The target was a CPCC family cysteine-rich protein from Actinomycetes.

Target sequence: MIVPRPPRRPNVIKEINRVTPPYPCPACGHRVFDEPPGCHLICPVCFWEDDGVQLRCPTVAIGANRISLVEAQRNVIAFGACKERVRALVRPPAPREAMDPAWRCIGPSDDFEDLSTVSSTSWPEDWTTLYWWLPTFWRA

Starting minibinder: GVNIMDLSYEELQEMLADADRNTKMAAFIKAAQAYEEALASGDFERYIRARRRLSSFAEAVGDENRQRFYEEYRRRRRERRGQ

Co-folded model of the target and the binder:
């Protein structure tokens, strides 16, 4: 007796897991980027540059940001910009740049890679799976 | 011609310190385009080299300039694509 495989529910699962622009800034949560993660656009609200390596490894303080994403999140809470020296370069969010309601700061239970692991492993096919705040987070 | 893509970080900073804004912008935009092409290539080593170079240019030109230069790069890209 052949037991047929049950059909999938493609449309519901696809819609639930789909990330659509504008993409949130990982440092402040505002939906400001019209390009996918790793675009190196600069958030107009907090001045975080969207560096894909720092999204994947939020504790590393390399690149044009010079500080880690974790530190940037703390600074945004403290004074509204990713670091003090750029406070004069930011502005309040525009009406269409609302904070993504699902976004949250990195917490102690979020699991991230070391920088050495990044250089030796492949990247996910969909870089929005680097978003730790979503159920599609690739390390969850 | 000196190929700016071959300069060390210190050499790049020295050259750009004396350059006018348009020269800084042209060099930065070239690095941003190379990064985008490297990202699209799927070649991880090419991506890492292009990312490191873009970051060096971003440091050399400073925060205000890199913000404006990215905006100008994107504006030019939209015009080429008819968007």
């Amino acid at each position: 007796m052949i037991v047929p495989r049950p059909p999938r529910r493609p449309n519901v699962i696809k819609e639930i897991n789909r990330v659509t622009p504008p993409y949130p800034c990982p440092a402040c949560g505002h939906r400001v980027f019209d390009e996918p993660p790793g675009c190196h656009l600069i958030c107009p609200v907090c001045f975080w540059e969207d560096d894909g390596v720092q999204l994947r490894c939020p504790t590393v303080a390399i690149g044009a940001n010079r500080i880690s994403l974790v530190e940037a999140q703390r600074n945004v809470i403290a004074f509204g910009a990713c670091k003090e020296r750029v406070r004069a370069l930011v502005r309040p969010p525009a009406p269409r740049e609302a904070m993504d309601p699902a976004w949250r700061c990195i917490g102690p239970s979020d699991d991230f890679e070391d920088l050495s692991t990044v250089s030796s492993t492949s990247w996910p096919e969909d870089w929005t799976t680097l978003y730790w705040w979503l159920p599609t987070f690739w390390r969850a | 011609g000196v190929n700016i893509m071959d300069l060390s970080y210190e050499e790049l900073q020295e050259m750009l310190a004396d350059a006018d804004r348009n020269t800084k912008m042209a060099a930065f935009i070239k690095a941003a385009q190379a990064y985008e092409e490297a990202l699209a290539s799927g070649d991880f080593e090419r991506y890492i080299r292009a990312r490191r170079r873009l970051s060096s240019f971003a440091e050399a030109v400073g925060d205000e300039n890199r913000q404006r230069f990215y905006e100008e790069y994107r504006r030019r890209r939209r015009e080429r694509r008819g968007q």

All structures and binding effects described here were predicted by computation, not measured in a laboratory.

The first variant put asparagine in place of the binder's Glu59 and isoleucine in place of its Arg66. Glu59 had formed a salt bridge with the target's own Arg66, while the binder's Arg66 had paired with target Glu49 and lain against Ile42, Phe47 and Ala64, near Lys83. The change sharply decreased predicted affinity. No reliable pose emerged, perhaps because both charge pairs were gone.

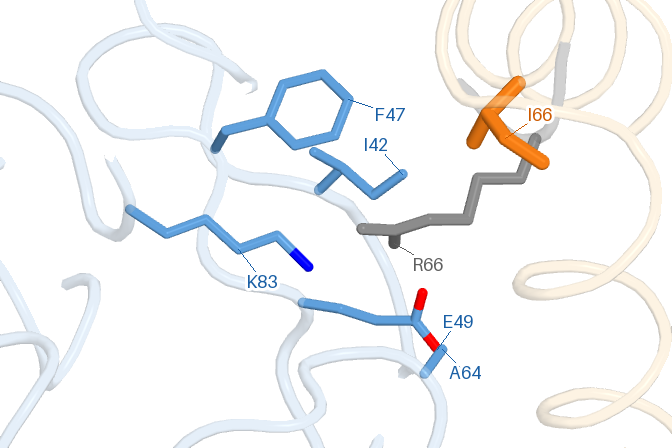
Isoleucine in place of binder Arg66, overlaid on the earlier pose near target Ile42, Phe47 and Glu49, with the old side chain gray, the new one orange and target residues blue. Each close-up shows one of several predicted models, with close polar atoms joined by dashes; some don't hold up in repeat predictions, and the text doesn't count them.

Next came valine in place of binder Ile48, which had grazed target Val53, and glutamine in place of binder Arg66, the partner of Glu49. Modelled binding dropped steeply, and the complex could not be placed with confidence. Glutamine is polar but uncharged, so it could not have kept the salt bridge.

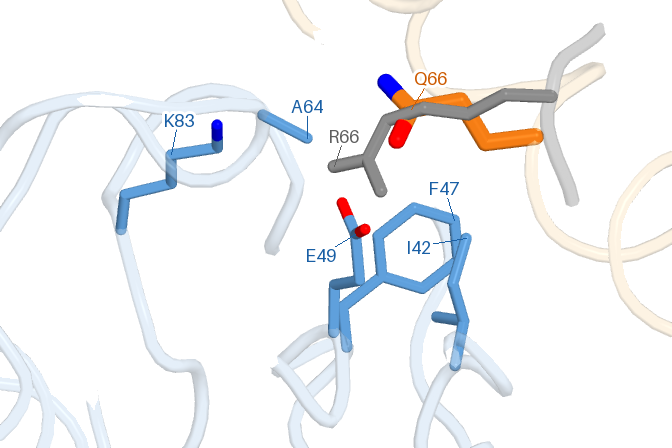
Glutamine in place of binder Arg66, near target Ile42, Phe47 and Glu49.

Another variant had aspartate in place of binder Glu64, which had rested on target Leu89, and lysine in place of binder Arg66. The prediction was much weaker binding. The pose was uncertain although both charges were preserved. Arginine's reach and flat, hydrogen-bonding tip may have mattered, though the shorter acid could also have contributed.

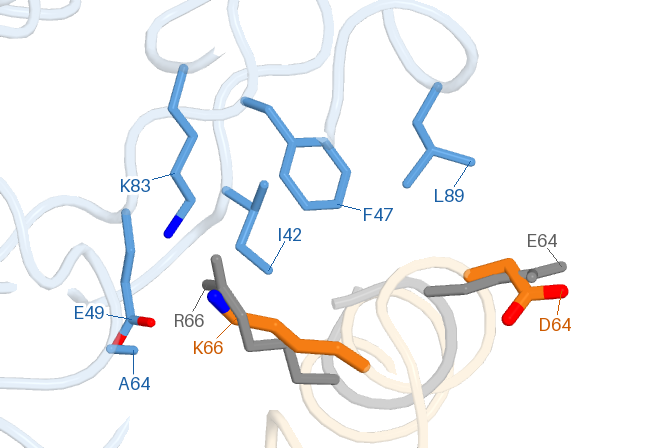
Lysine in place of binder Arg66 and aspartate in place of Glu64, with target Phe47, Glu49 and Leu89.

Aspartate in place of binder Gln67 was paired with leucine in place of Arg77. The old residues had touched target Phe47 and formed a salt bridge with Glu35, respectively. Against the template (the best design so far, still the starting one), the computed effect was a large reduction in binding. There was no dependable pose. An acid beside an aromatic ring and a lost charge pair were both plausible causes.

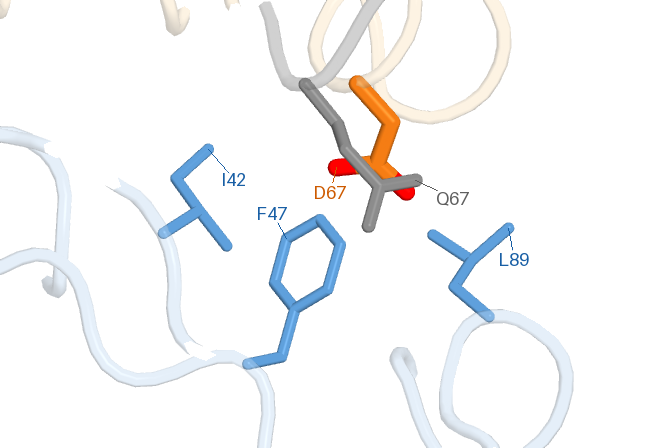
Aspartate in place of binder Gln67, overlaid on the earlier pose near target Ile42, Phe47 and Leu89.

Lysine in place of binder Leu39, which had leaned on target Trp127, came with phenylalanine in place of binder Arg66. This made for a far worse predicted binder, with no settled pose. A ring might cover the nonpolar surface around target Ile42 and Phe47, but it would offer Glu49 no countercharge.

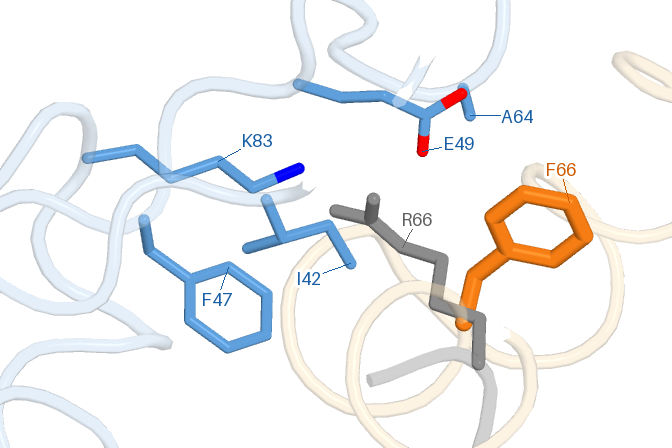
Phenylalanine in place of binder Arg66, overlaid on the earlier pose near target Ile42, Phe47 and Glu49.

The next variant had glutamine in place of binder Arg51 and aspartate in place of Ser55. Arg51 had paired with target Asp51 and touched Val53, while Ser55 had sat against Gly63. Predicted affinity decreased greatly, and the docking was unreliable. Removing a positive charge and adding a negative one near target Asp51 may have turned attraction into repulsion.

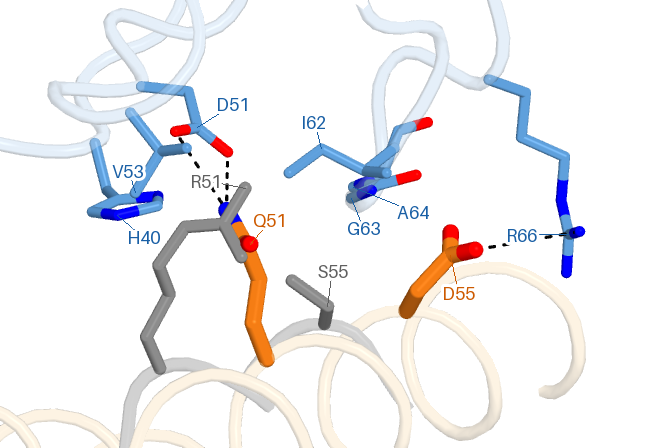
Glutamine in place of binder Arg51 and aspartate in place of Ser55, near target Asp51, Val53 and Gly63.

Tryptophan in place of binder Tyr35 was tried with tyrosine in place of Arg77, the partner of target Glu35. Tyr35 had hydrogen-bonded to the backbone of target Gly38 and lain against His40. Binding fell heavily, per the model, leaving no trustworthy pose. The larger ring may have fitted poorly, or the salt bridge may have been missed.

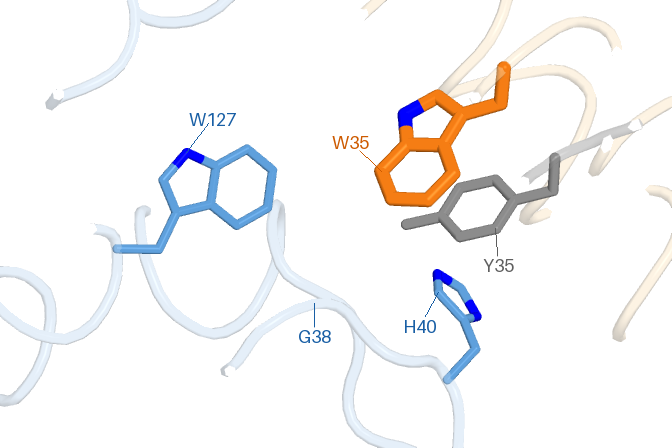
Tryptophan in place of binder Tyr35, overlaid on the earlier pose near target Gly38, His40 and Trp127.

Then came leucine alone in place of binder Ile48, which had only brushed target Val53. The model suggested stronger binding, and this became the template. Leucine settled against target Ser119, probably because branching farther from the backbone let it reach that surface.

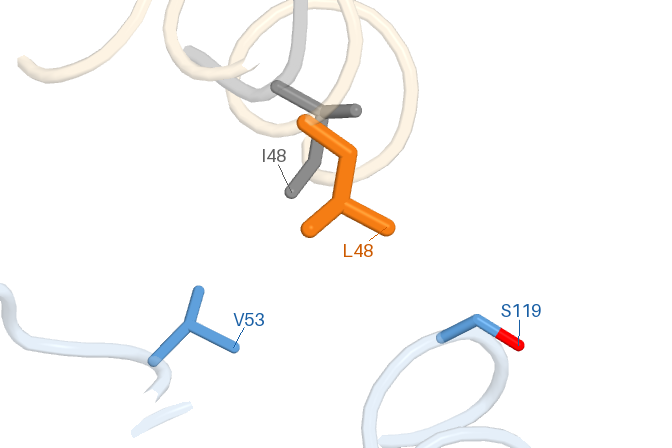
Leucine in place of binder Ile48, with target Val53 and Ser119.

Lysine in place of binder Leu39, the contact for target Trp127, returned with glutamate in place of Arg68, which had no lasting target contact. The predicted effect was an improvement, and both were carried forward. Lysine kept Trp127 and also reached Gly38, Glu68 stayed clear of the target, and binder Glu59 picked up target Ala64. Lysine's long carbon chain could plausibly stand in for leucine, though neither replacement could be credited alone. The result also pointed to Phe66 as the likelier problem in the earlier Lys39 variant.

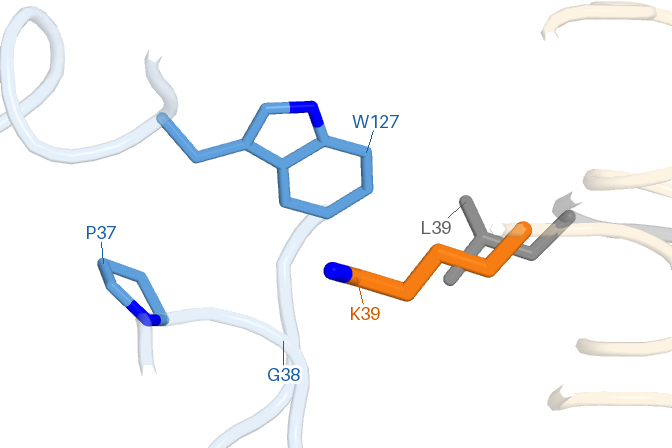
Lysine in place of binder Leu39, with target Pro37, Gly38 and Trp127.

Phenylalanine in place of binder Lys39 and lysine in place of Leu48 altered the residues touching target Gly38, Trp127 and Ser119. They made for a much poorer binder in the prediction, without a credible pose. A rigid ring may have crowded Trp127, or a charge at position 48 may have been costly to bury.

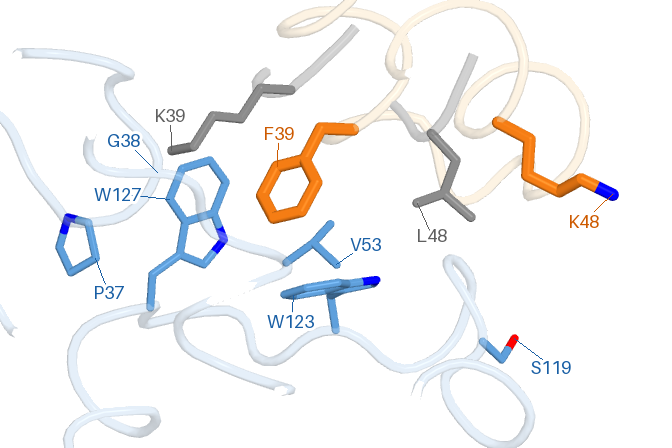
Phenylalanine in place of binder Lys39 and lysine in place of Leu48, near target Gly38, Ser119 and Trp127.

The following variant put phenylalanine in place of binder Gln67, which by then touched target Ile42 and Phe47. The replacement decreased predicted affinity. The ring kept Ile42 but lost Phe47, as did the binder's neighboring Arg66. Despite new polar contacts elsewhere, it seemed too bulky for this shared patch.

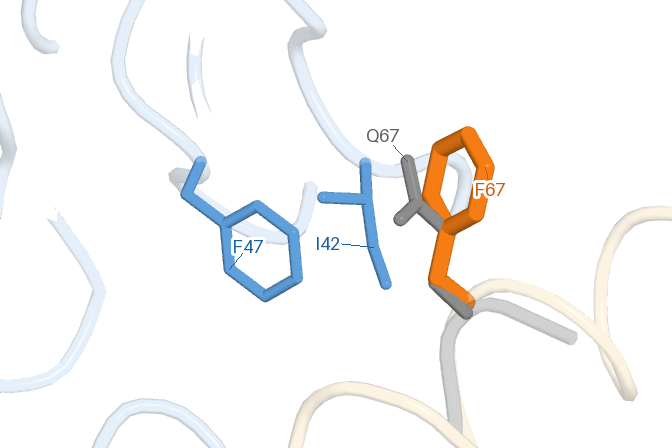
Phenylalanine in place of binder Gln67, with target Ile42 and Phe47.

Leucine in place of that same Gln67 was combined with glutamine in place of binder Phe44, which had covered target Val118, Ser119, Thr121 and Trp123. Modelled binding rose, giving a new template. Gln44 kept Trp123 and hydrogen-bonded to the backbone of Ser119, Thr121 and Ser122, while Leu67 held both Ile42 and Phe47. An amide likely suited the exposed backbone and leucine the nonpolar patch, but their contributions were not separated.

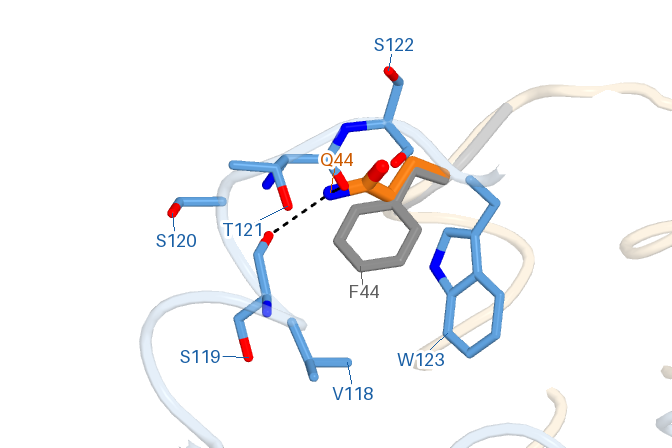
Glutamine in place of binder Phe44, beside the target stretch from Val118 to Trp123.

Next was leucine in place of binder Tyr35, which had touched target His40 and hydrogen-bonded to the Gly38 backbone. The model left binding about unchanged, so the template stayed. Leucine kept His40 but lost the hydrogen bond. Binder Tyr47 gained bonds to target His40 and the Gly52 backbone, possibly offsetting this and other losses.

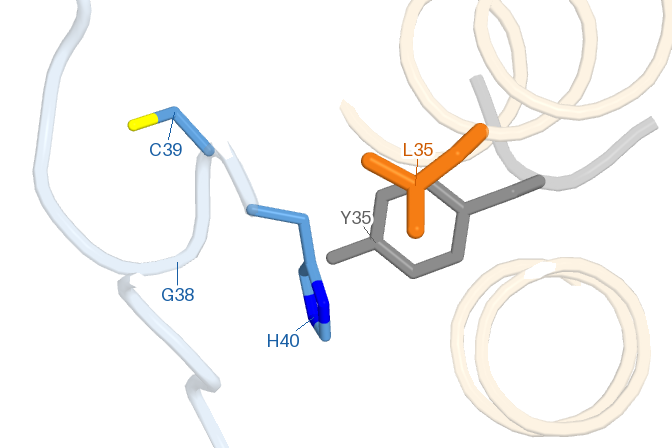
Leucine in place of binder Tyr35, with target Gly38, Cys39 and His40.

Alanine in place of binder Ser55 removed a hydroxyl from a residue that had lightly touched target His40, Asp51, Gly63 and Ala64. The computed effect was a reduction in binding. Alanine sat against Gly63 and Ala64, while binder Arg66 lost target Phe47 and Ala64. A subtle shift in packing may have been responsible, but the contacts gave no clear explanation.

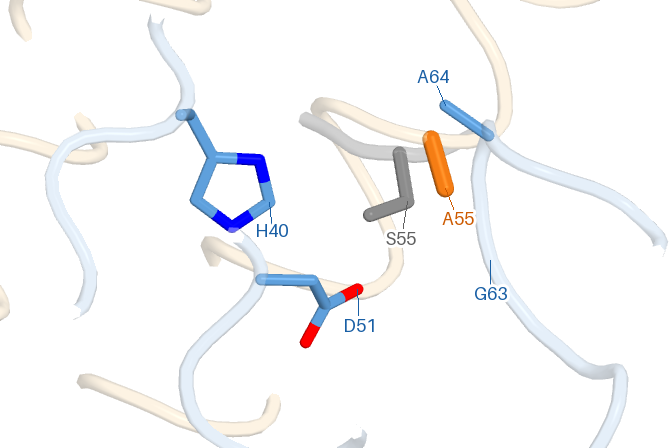
Alanine in place of binder Ser55, near target His40, Asp51, Gly63 and Ala64.

A broader variant put asparagine in place of binder Asp18, arginine in place of both Glu64 and Tyr70, and valine in place of Arg74. Asp18 had no steady contact, and Glu64 had rested on target Leu89. Tyr70 had touched target His40 and Ile42 and hydrogen-bonded to Glu49. Arg74 had paired with target Glu35, touched Leu41 and bonded to the Cys39 and His40 backbone.

Together the replacements made for a better predicted binder and were all kept. Arg70 bonded to the His40 backbone and lay along His40 and Leu41, apparently taking over part of Arg74's role. Val74 only skimmed Leu41, Arg64 only skimmed Leu89, and Asn18 stayed away from the target. The gain could not be assigned to any one of them.

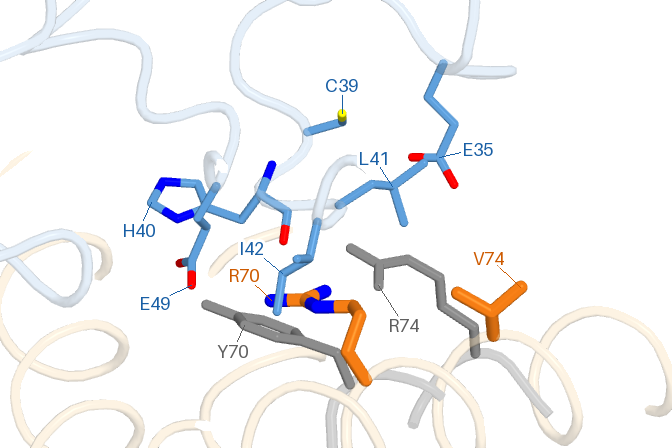
Arginine in place of binder Tyr70 and valine in place of Arg74, near target Glu35, His40, Leu41 and Glu49.

Tyrosine in place of binder Gln44 then came with glutamine in place of binder Arg66. Gln44 had bonded to the backbone of target Val118, Ser119 and Thr121, and Arg66 had still held Glu49, Ile42, Phe47 and Ala64. Predicted affinity decreased sharply. Tyr44 kept the bonds to Val118 and Ser119, whereas Gln66 retained only Ile42. That made position 66 the likelier cause, consistent with its earlier replacements, although it was never changed alone.

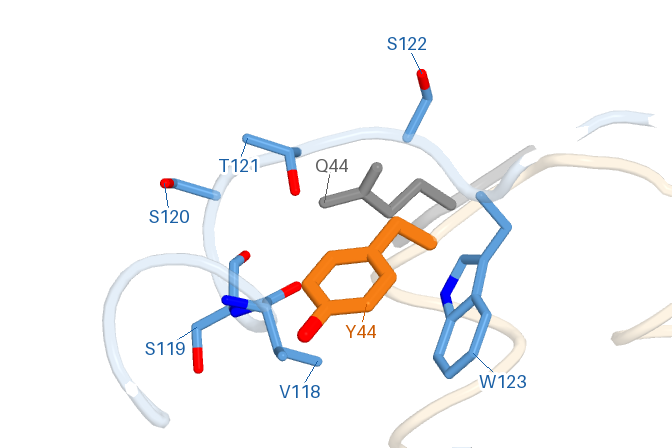
Tyrosine in place of binder Gln44, beside target Val118, Ser119, Thr121 and Trp123.

Aspartate was tried in place of binder Glu59, which had lain against target Gly63 and Arg66. Binding held about steady, per the model, and the template was retained. Asp59 formed a salt bridge with the target's Arg66, but binder Asp63 lost its bridge to Lys83 and binder Arg66 lost Phe47, so the changes may have cancelled.

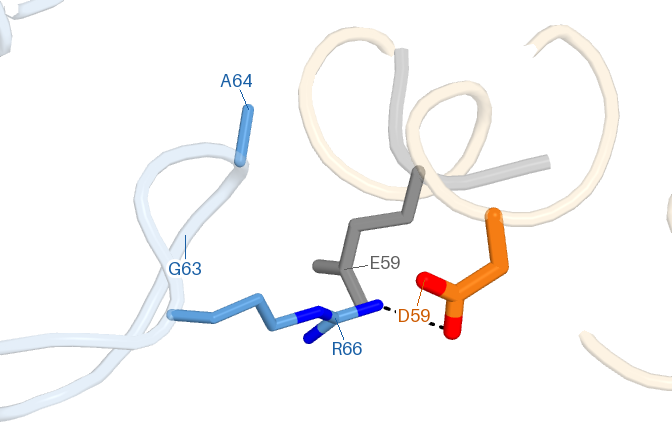
Aspartate in place of binder Glu59, with target Gly63, Ala64 and Arg66.

The best design overall carried Asn18, Lys39, Gln44, Leu48, Arg64, Leu67, Glu68, Arg70 and Val74. It was predicted to bind far better than the start, with a confidently modelled interface.

Final sequence: GVNIMDLSYEELQEMLANADRNTKMAAFIKAAQAYEEAKASGDQERYLRARRRLSSFAEAVGDRNRLEFREEYVRRRRERRGQ

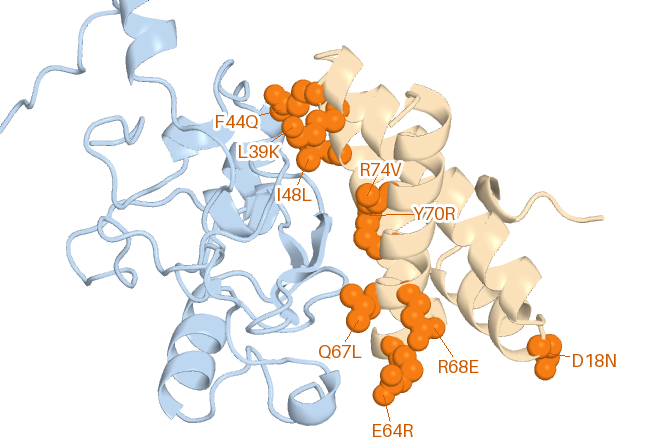
The final complex, with the target pale blue, the binder pale orange and side chains that differ from the start as orange spheres.

For this target, the predictions favored arginine at binder position 66, pairing with target Glu49 while lying across Ile42 and Phe47. They also favored keeping binder Arg51 opposite target Asp51, and Arg77 opposite Glu35, though the evidence for all of these came from combined replacements. Binder Asp63, never varied, paired with target Lys83 and Arg85, and either acid served at position 59.

Around those charge pairs, the preferred binder had leucine at 48 against target Ser119, leucine at 67 on Ile42 and Phe47, and lysine at 39 along Trp127. Glutamine at 44 and arginine at 70 supplied hydrogen bonds to the target's backbone, and tyrosine or leucine at 35 covered His40. The predictions argued against phenylalanine at 67 and alanine at 55. Less certainly, they disfavored acids at 55 or 67, larger rings at 35 or 39, lysine at 48, and giving up the binder's Arg66, even for lysine.